# A nanobody against a GIY-YIG nuclease family protein

The surface covered by this nanobody was a patchwork of strand edges and loops on a GIY-YIG nuclease family protein from Bacteroidales. All three of the binder's CDR loops reached it, along with part of the framework. Nothing here was made or tested in a lab, so structures and binding effects alike are predictions.

Target sequence: MKVYSLIFKGYWRDENRSGIPSVSGIYLVYRCKYNPDSDTVSLIEILYIGQAQNLNERHINHERRSDFLRQCKAGETLCYSVAEVNSPDLNVVENALIFAQKPPLNDKYKDGFNYDASEFHLEGRCNLMKHTDFTIK

Starting nanobody: QVKLQESGGGLVQPGGSLRLSCASSVPISIFNNMGWYRQAPGKQRELVAGINDLGYTNYADSVKGRFTISRDDAKNTVFLQMNSLTTEDTAVYYCNANVAREGDGTNYWGQGTQVTVSS

A model of the two together, with the target as the first chain:
Amino acid sequence: MKVYSLIFKGYWRDENRSGIPSVSGIYLVYRCKYNPDSDTVSLIEILYIGQAQNLNERHINHERRSDFLRQCKAGETLCYSVAEVNSPDLNVVENALIFAQKPPLNDKYKDGFNYDASEFHLEGRCNLMKHTDFTIK
Amino acid sequence: QVKLQESGGGLVQPGGSLRLSCASSVPISIFNNMGWYRQAPGKQRELVAGINDLGYTNYADSVKGRFTISRDDAKNTVFLQMNSLTTEDTAVYYCNANVAREGDGTNYWGQGTQVTVSS
């Protein structure tokens, strides 16, 4: 059984998305509120989970960004977390995380896992993920 | 130094109730997120319930309708009301708090409190 370990880094606010690393991996799109007095974000909801061969390029030119912004209420914005994942593993990891989390804006992979049984460990900046250590069959 | 202390665990029969408390050594208003995780023997840690500094809550599917998370900023405490307990709820329950800074955030964990549901 394959074991996948992800270390999430974040949270980049949308206006600072150009700072996201240029690596392959998985990303979480959050609805959040920025707190300027403390320089923190209040995480409200994970809207979407996706993958990219280059996480930086994906966030600069994301086709769904206007859809994500429409979920934000007044005073809210988007922020992001990312985990580096090698390119051959992107599809299996994305499927697993979407199936486990079922974010409202994801269409694919909510109903099943299409790969061999696998074990997942998530750490770091992935607050609001429902499952951080799990096995999917 | 931030310290989180859980209390309220113990032995309870199925169908019973418990209320867990997580007392913070600092005002809980500094945390963007607080929550409860649990870990049963031989199982992996899972999120049970979370609450953010705006009052938004989230729950694991297995506890929705049975568990309620709440916060009392004046007491620097987060609570987990657990009703209709089953043997599947037996675990060590951990309090978690997070300061979510852009680029890097800090997580704090308590030492855990045992909840045992047995007939």

Numbering is sequential along each chain, with no antibody scheme. Changed positions always belong to the binder, and each variant was built on the best design so far, the current lead, and compared with it.

## CDR2 and the base of CDR3

We began with Y to T at position 56 in CDR2, where the tyrosine hydrogen-bonded to target R31 and lay against I44. Computed binding was essentially unchanged, and the starting design stayed. Threonine only grazed I44, but framework R45 gained a hydrogen bond to target T132 and a salt bridge to D133, perhaps offsetting the loss.

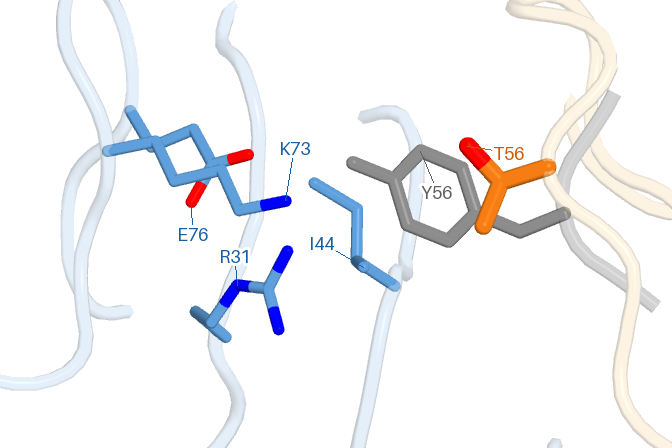
Y to T at position 56, with the old side chain in gray, the new one in orange, and target R31, I44, K73 and E76 in blue. These views use one predicted model apiece and draw its polar contacts as dashes; the text counts only contacts that most of the models share.

Next came N to H at position 98 in CDR3, whose asparagine rested on target N127. Predicted affinity increased, making this the current lead. Histidine kept that contact and also packed against and hydrogen-bonded to target Y11, so its ring probably bridged a gap that asparagine could not. Binder N33 and L47 gained contacts too.

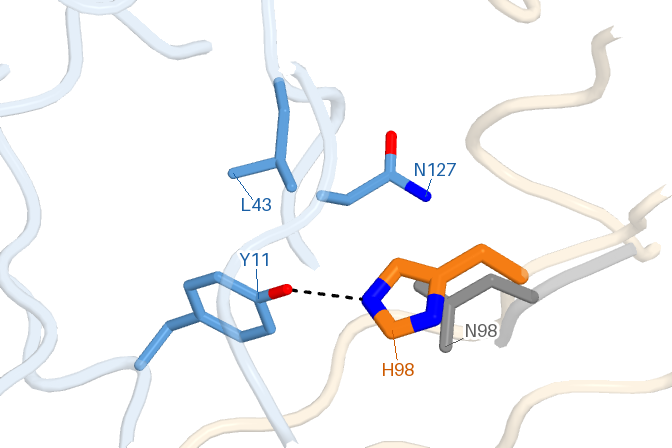
N to H at position 98, beside target Y11, L43 and N127.

Then we had Y to F at position 56. In the current lead, this tyrosine hydrogen-bonded to both R31 and E76 of the target and packed on I44. The variant ranked lower. Phenylalanine preserved the packing but neither bond. Since threonine had been tolerated, the trouble may have been a wholly nonpolar ring beside charged residues.

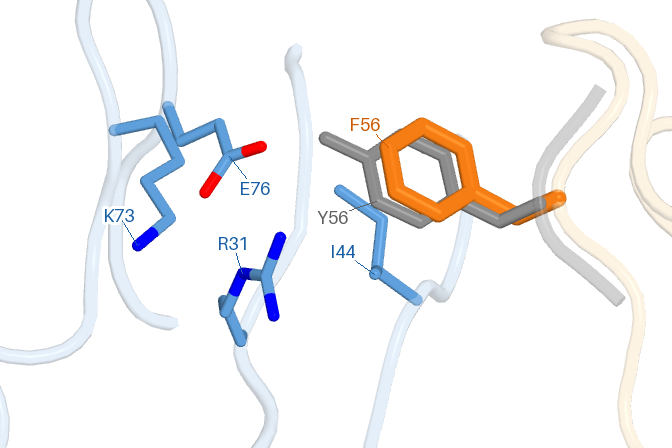
Y to F at position 56, near target R31, I44 and E76.

## The strand around target V41 and its surroundings

One variant combined N to I at position 32 in CDR1 with G to D at position 105 in CDR3. The asparagine packed on target T40 and V41, hydrogen-bonding to T40 and the V41 backbone, while the glycine's backbone bonded to target R125. Computed binding went down sharply, and no reliable pose emerged. Isoleucine's side chain cannot hydrogen-bond, but this pair alone could not show which change mattered.

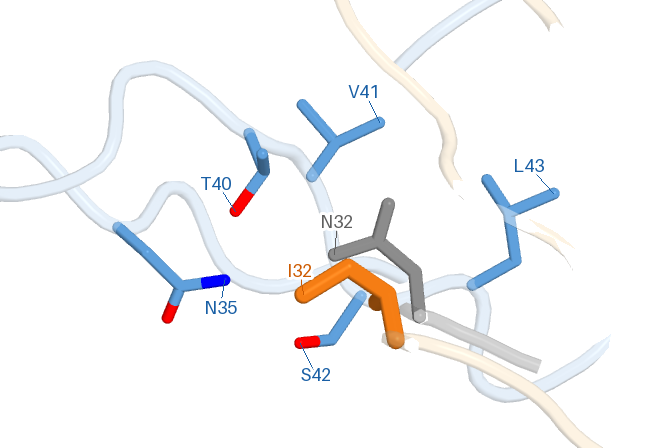
N to I at position 32, with target T40, V41 and S42.

G to D at position 105 was then tried alone, again replacing the glycine that bonded to target R125. It was computed to be unfavorable. Aspartate formed a salt bridge with R125, yet binder H98 traded its bond to target Y11 for one to N127, and A100 lost its packing on target V41. The added side chain may have displaced the loop. This smaller setback also suggested that isoleucine had contributed to the previous one.

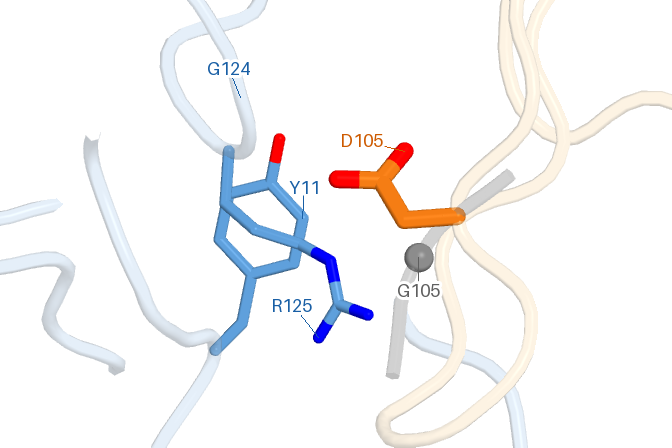
G to D at position 105, beside target Y11, G124 and R125.

With N to E at position 32, the asparagine holding target T40 and V41 gave way to a longer, charged residue. Predicted affinity fell steeply, and the binder could not be placed with confidence. Glutamate can accept hydrogen bonds but normally cannot donate them, so polarity alone was apparently insufficient.

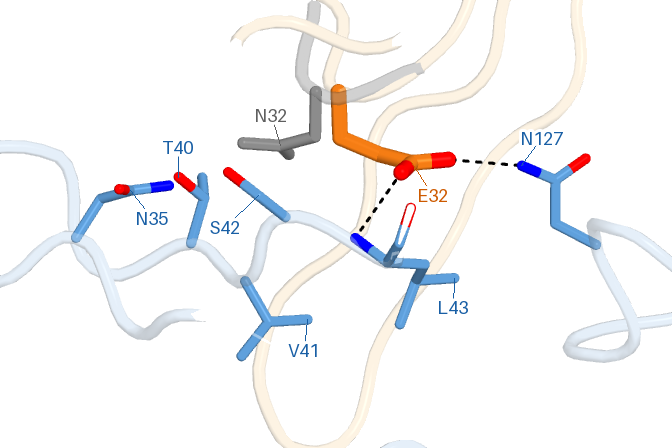
N to E at position 32, near target T40, V41 and S42.

The next variant paired Y to W at position 56 with R to H at position 101 in CDR3. The tyrosine bonded to target R31 and E76 and touched I44; the arginine bonded to the target's S38 backbone and touched T40. This design ranked far lower. Tryptophan packed on I44 and K73, and histidine on T40, but all those hydrogen bonds disappeared. Either change could have been responsible.

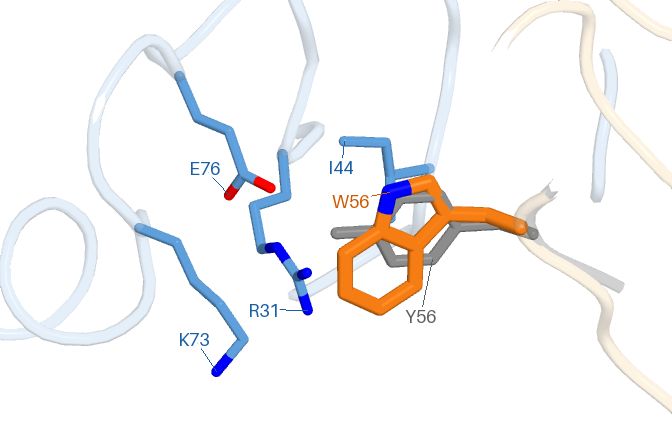
Y to W at position 56, among target R31, I44, K73 and E76.

N to L at position 32 replaced the amide bonded to target T40 and V41 with a hydrocarbon of similar size. It was predicted to impair binding severely and left the pose uncertain. That pointed to the amide's hydrogen bonding as something shape could not replace.

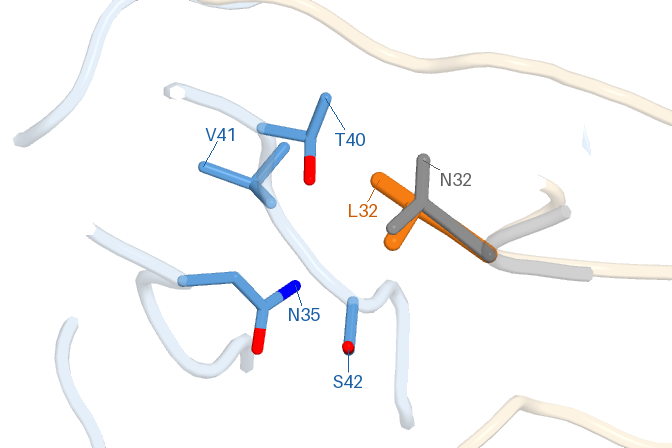
N to L at position 32, with target T40, V41 and S42.

## The CDR3 tip and the CDR2 strand contacts

At the tip of CDR3 came E to Y at position 102. Glutamate made a salt bridge with target R13 and a hydrogen bond to N16, against which it also packed. Computed binding went up, and the variant became the current lead. Tyrosine instead lay against target W12, while binder D104 lost its bonds to target G10 and R125. Aromatic packing plausibly outweighed these polar links, which must compete with water.

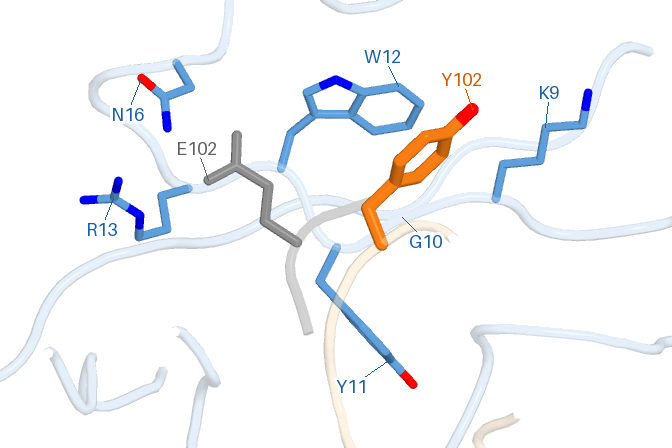
E to Y at position 102, beside target W12, R13 and N16.

N to S at position 52 in CDR2 arrived together with R to D at position 101. The asparagine bonded to the backbone of target L43, and the arginine rested on T40. Predicted affinity decreased greatly. The shorter serine scarcely reached L43, while aspartate engaged target R125 through a salt bridge and a backbone hydrogen bond. The cost could not be assigned to either change.

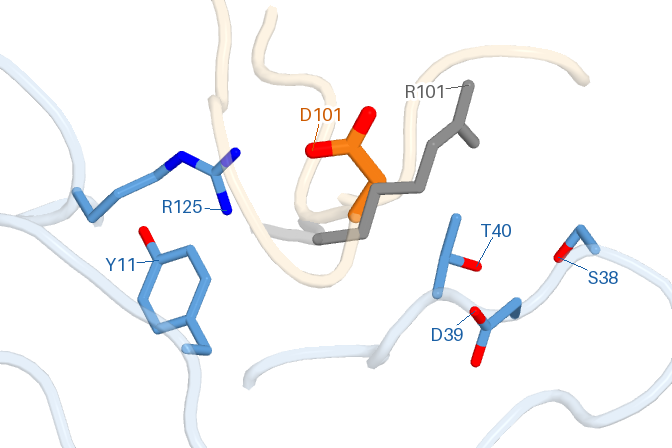
R to D at position 101, with target S38, T40 and R125.

Y to S at position 102 removed the ring lying on target W12. The result ranked lower. Serine made a backbone-to-backbone hydrogen bond with target D39 but left W12, supporting the idea that the ring's packing was valuable.

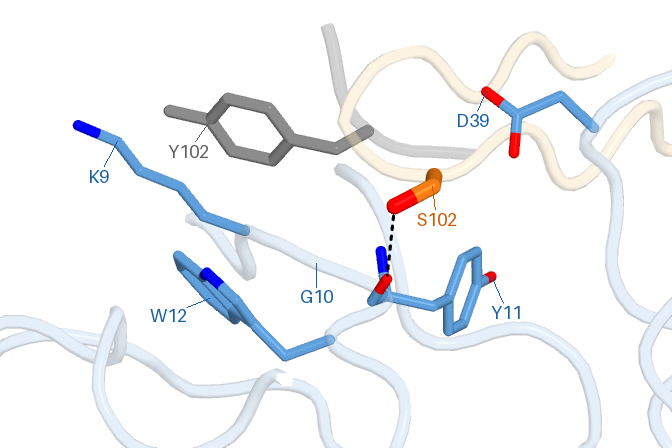
Y to S at position 102, near target W12 and D39.

Another variant joined D to N at position 53 in CDR2 with H to L at position 98. Aspartate bonded to target S42; histidine bonded to Y11 and packed on Y11 and N127. The pair was predicted to improve binding, and both changes entered the current lead. Asparagine kept the S42 bond without the charge. Leucine gave up the hydrogen bond but touched Y11, N127 and now L43, which binder A100 no longer packed against. Binder N32 also gained a bond to target S42, and Y102 reached N16. A better hydrophobic fit was plausible, though neither change was isolated.

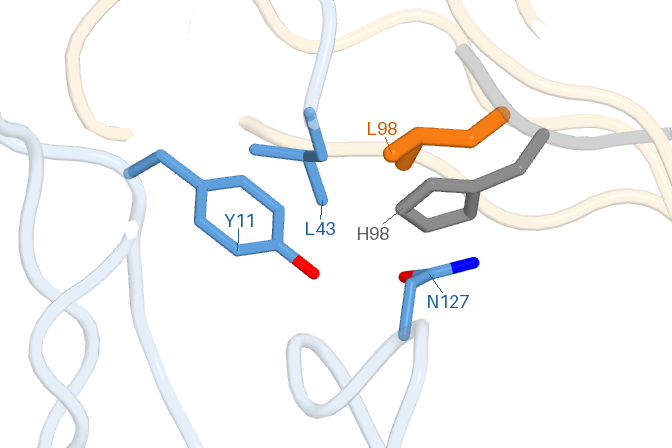
H to L at position 98, among target Y11, L43 and N127.

## CDR1 and the flanks of CDR3

We then saw N to Y at position 33 in CDR1, where asparagine packed on target L43 and bonded to its backbone. This was computed to be strongly unfavorable. Tyrosine lay on target N127 and L128 instead, and neighboring binder N32 lost hold of target S42. The bulky ring probably disturbed the fit along the strand.

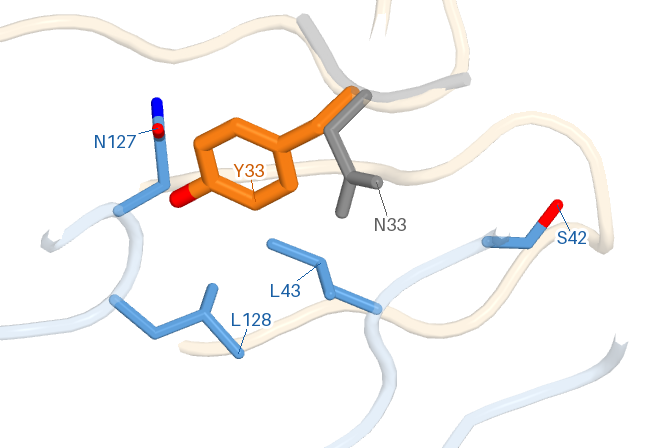
N to Y at position 33, with target S42, L43, N127 and L128.

D to E at position 104 lengthened a CDR3 side chain that only brushed target G10 and R125. The ranking hardly moved, and the current lead stood. Glutamate remained just as peripheral, although binder R101 lost its bond to the target's S38 backbone.

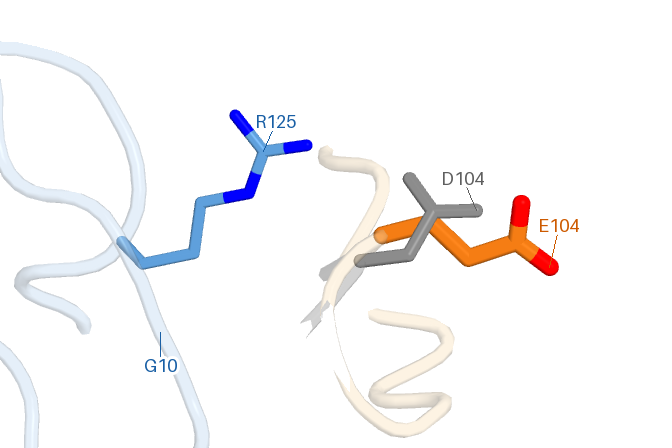
D to E at position 104, near target G10 and R125.

N to D at position 53 was combined with L to F at position 98. The asparagine bonded to target S42, and the leucine touched Y11, L43 and N127. Computed binding dropped a long way. Aspartate kept the S42 bond, but phenylalanine lost Y11, and binder N32 lost its bonds to target V41 and S42. Because earlier leads had carried aspartate, crowding by phenylalanine seemed the likelier cause, though it was not tried alone.

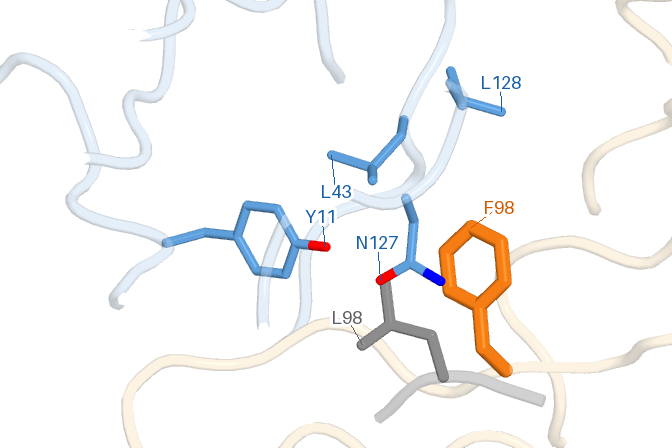
L to F at position 98, beside target Y11, L43, N127 and L128.

N to H at position 33 put a smaller ring than tyrosine's where asparagine held target L43. The variant ranked much lower. Histidine retained both the backbone bond and the packing, so its own contacts did not explain the result. As with tyrosine, however, binder N32 let go of target S42, suggesting that a ring here unsettled its neighbor.

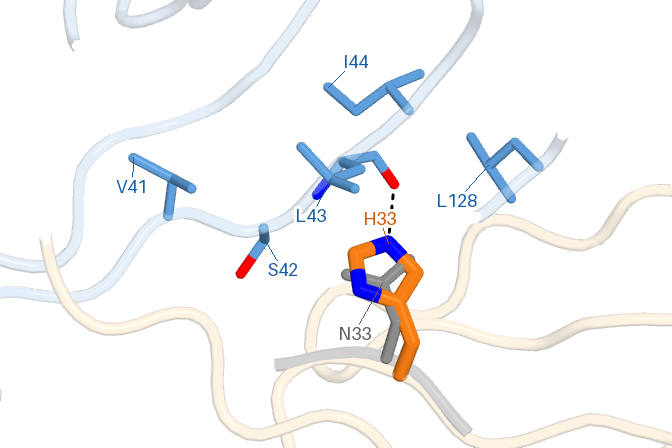
N to H at position 33, with target V41, S42 and L43.

N to L at position 32 returned in the newer background, where asparagine bonded to target T40, S42 and the V41 backbone. Predicted affinity decreased drastically, again without a trustworthy pose. The gains elsewhere apparently could not replace those bonds.

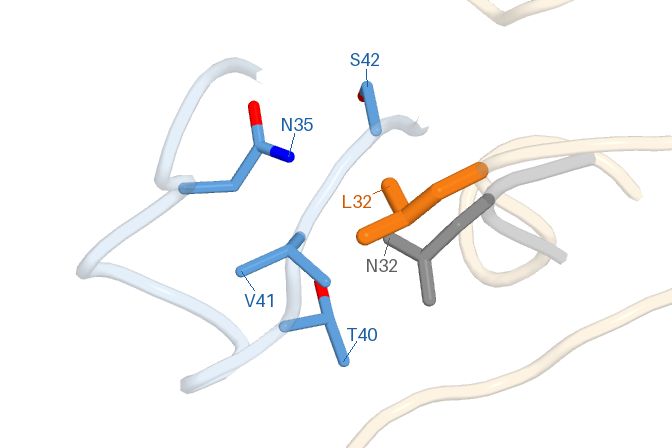
N to L at position 32, near target T40, V41 and S42.

D to N at position 104 neutralized the aspartate skimming target G10 and R125. Computed binding stayed about level, so the change was not kept. Asparagine made equally little contact, suggesting that charge mattered little here, although binder L54 and N96 each lost a contact.

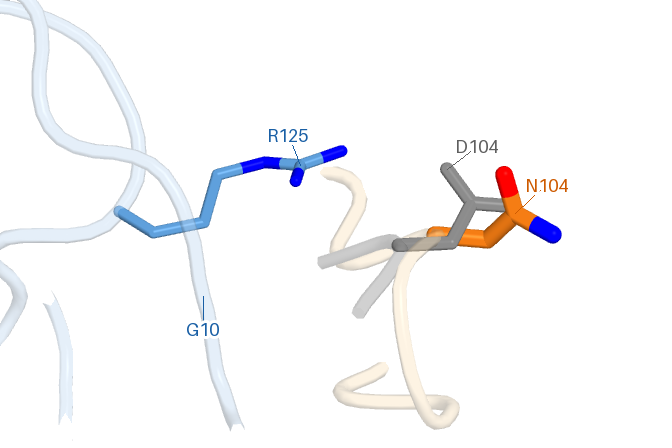
D to N at position 104, beside target G10 and R125.

## The whole interface

The best design carried D to N at position 53, N to L at position 98 by way of histidine, and E to Y at position 102. Its computed binding ranked far above the start, with a confidently predicted interface.

Final nanobody: QVKLQESGGGLVQPGGSLRLSCASSVPISIFNNMGWYRQAPGKQRELVAGINNLGYTNYADSVKGRFTISRDDAKNTVFLQMNSLTTEDTAVYYCNALVARYGDGTNYWGQGTQVTVSS

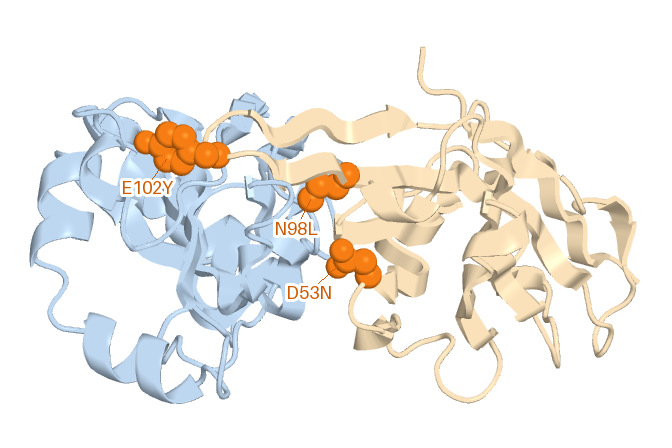
The final complex, with the target in pale blue, the binder in pale orange, and side chains that differ from the start as orange spheres.

The predictions favored compact amides along the target strand from T40 to L43, above all binder N32 and N33, accompanied by N52 and N53. Beside this polar network, they favored a medium-sized hydrophobic residue at binder position 98, between target Y11, L43 and N127, and an aromatic ring at 102 against target W12. Tyrosine or threonine suited position 56. Framework Q44, R45 and L47 extended the interface over target L128 to T135, but were never varied. Position 104 tolerated conservative swaps.

The predictions argued against hydrophobic or acidic residues at binder position 32, rings at 33, phenylalanine at 56 and aspartate at 105. Phenylalanine at 98 and replacements for R101 were also suspect, though tried only in pairs. New salt bridges to target R125 never came with better computed binding, so the favored approach was to add packing while preserving the hydrogen bonds along the strand.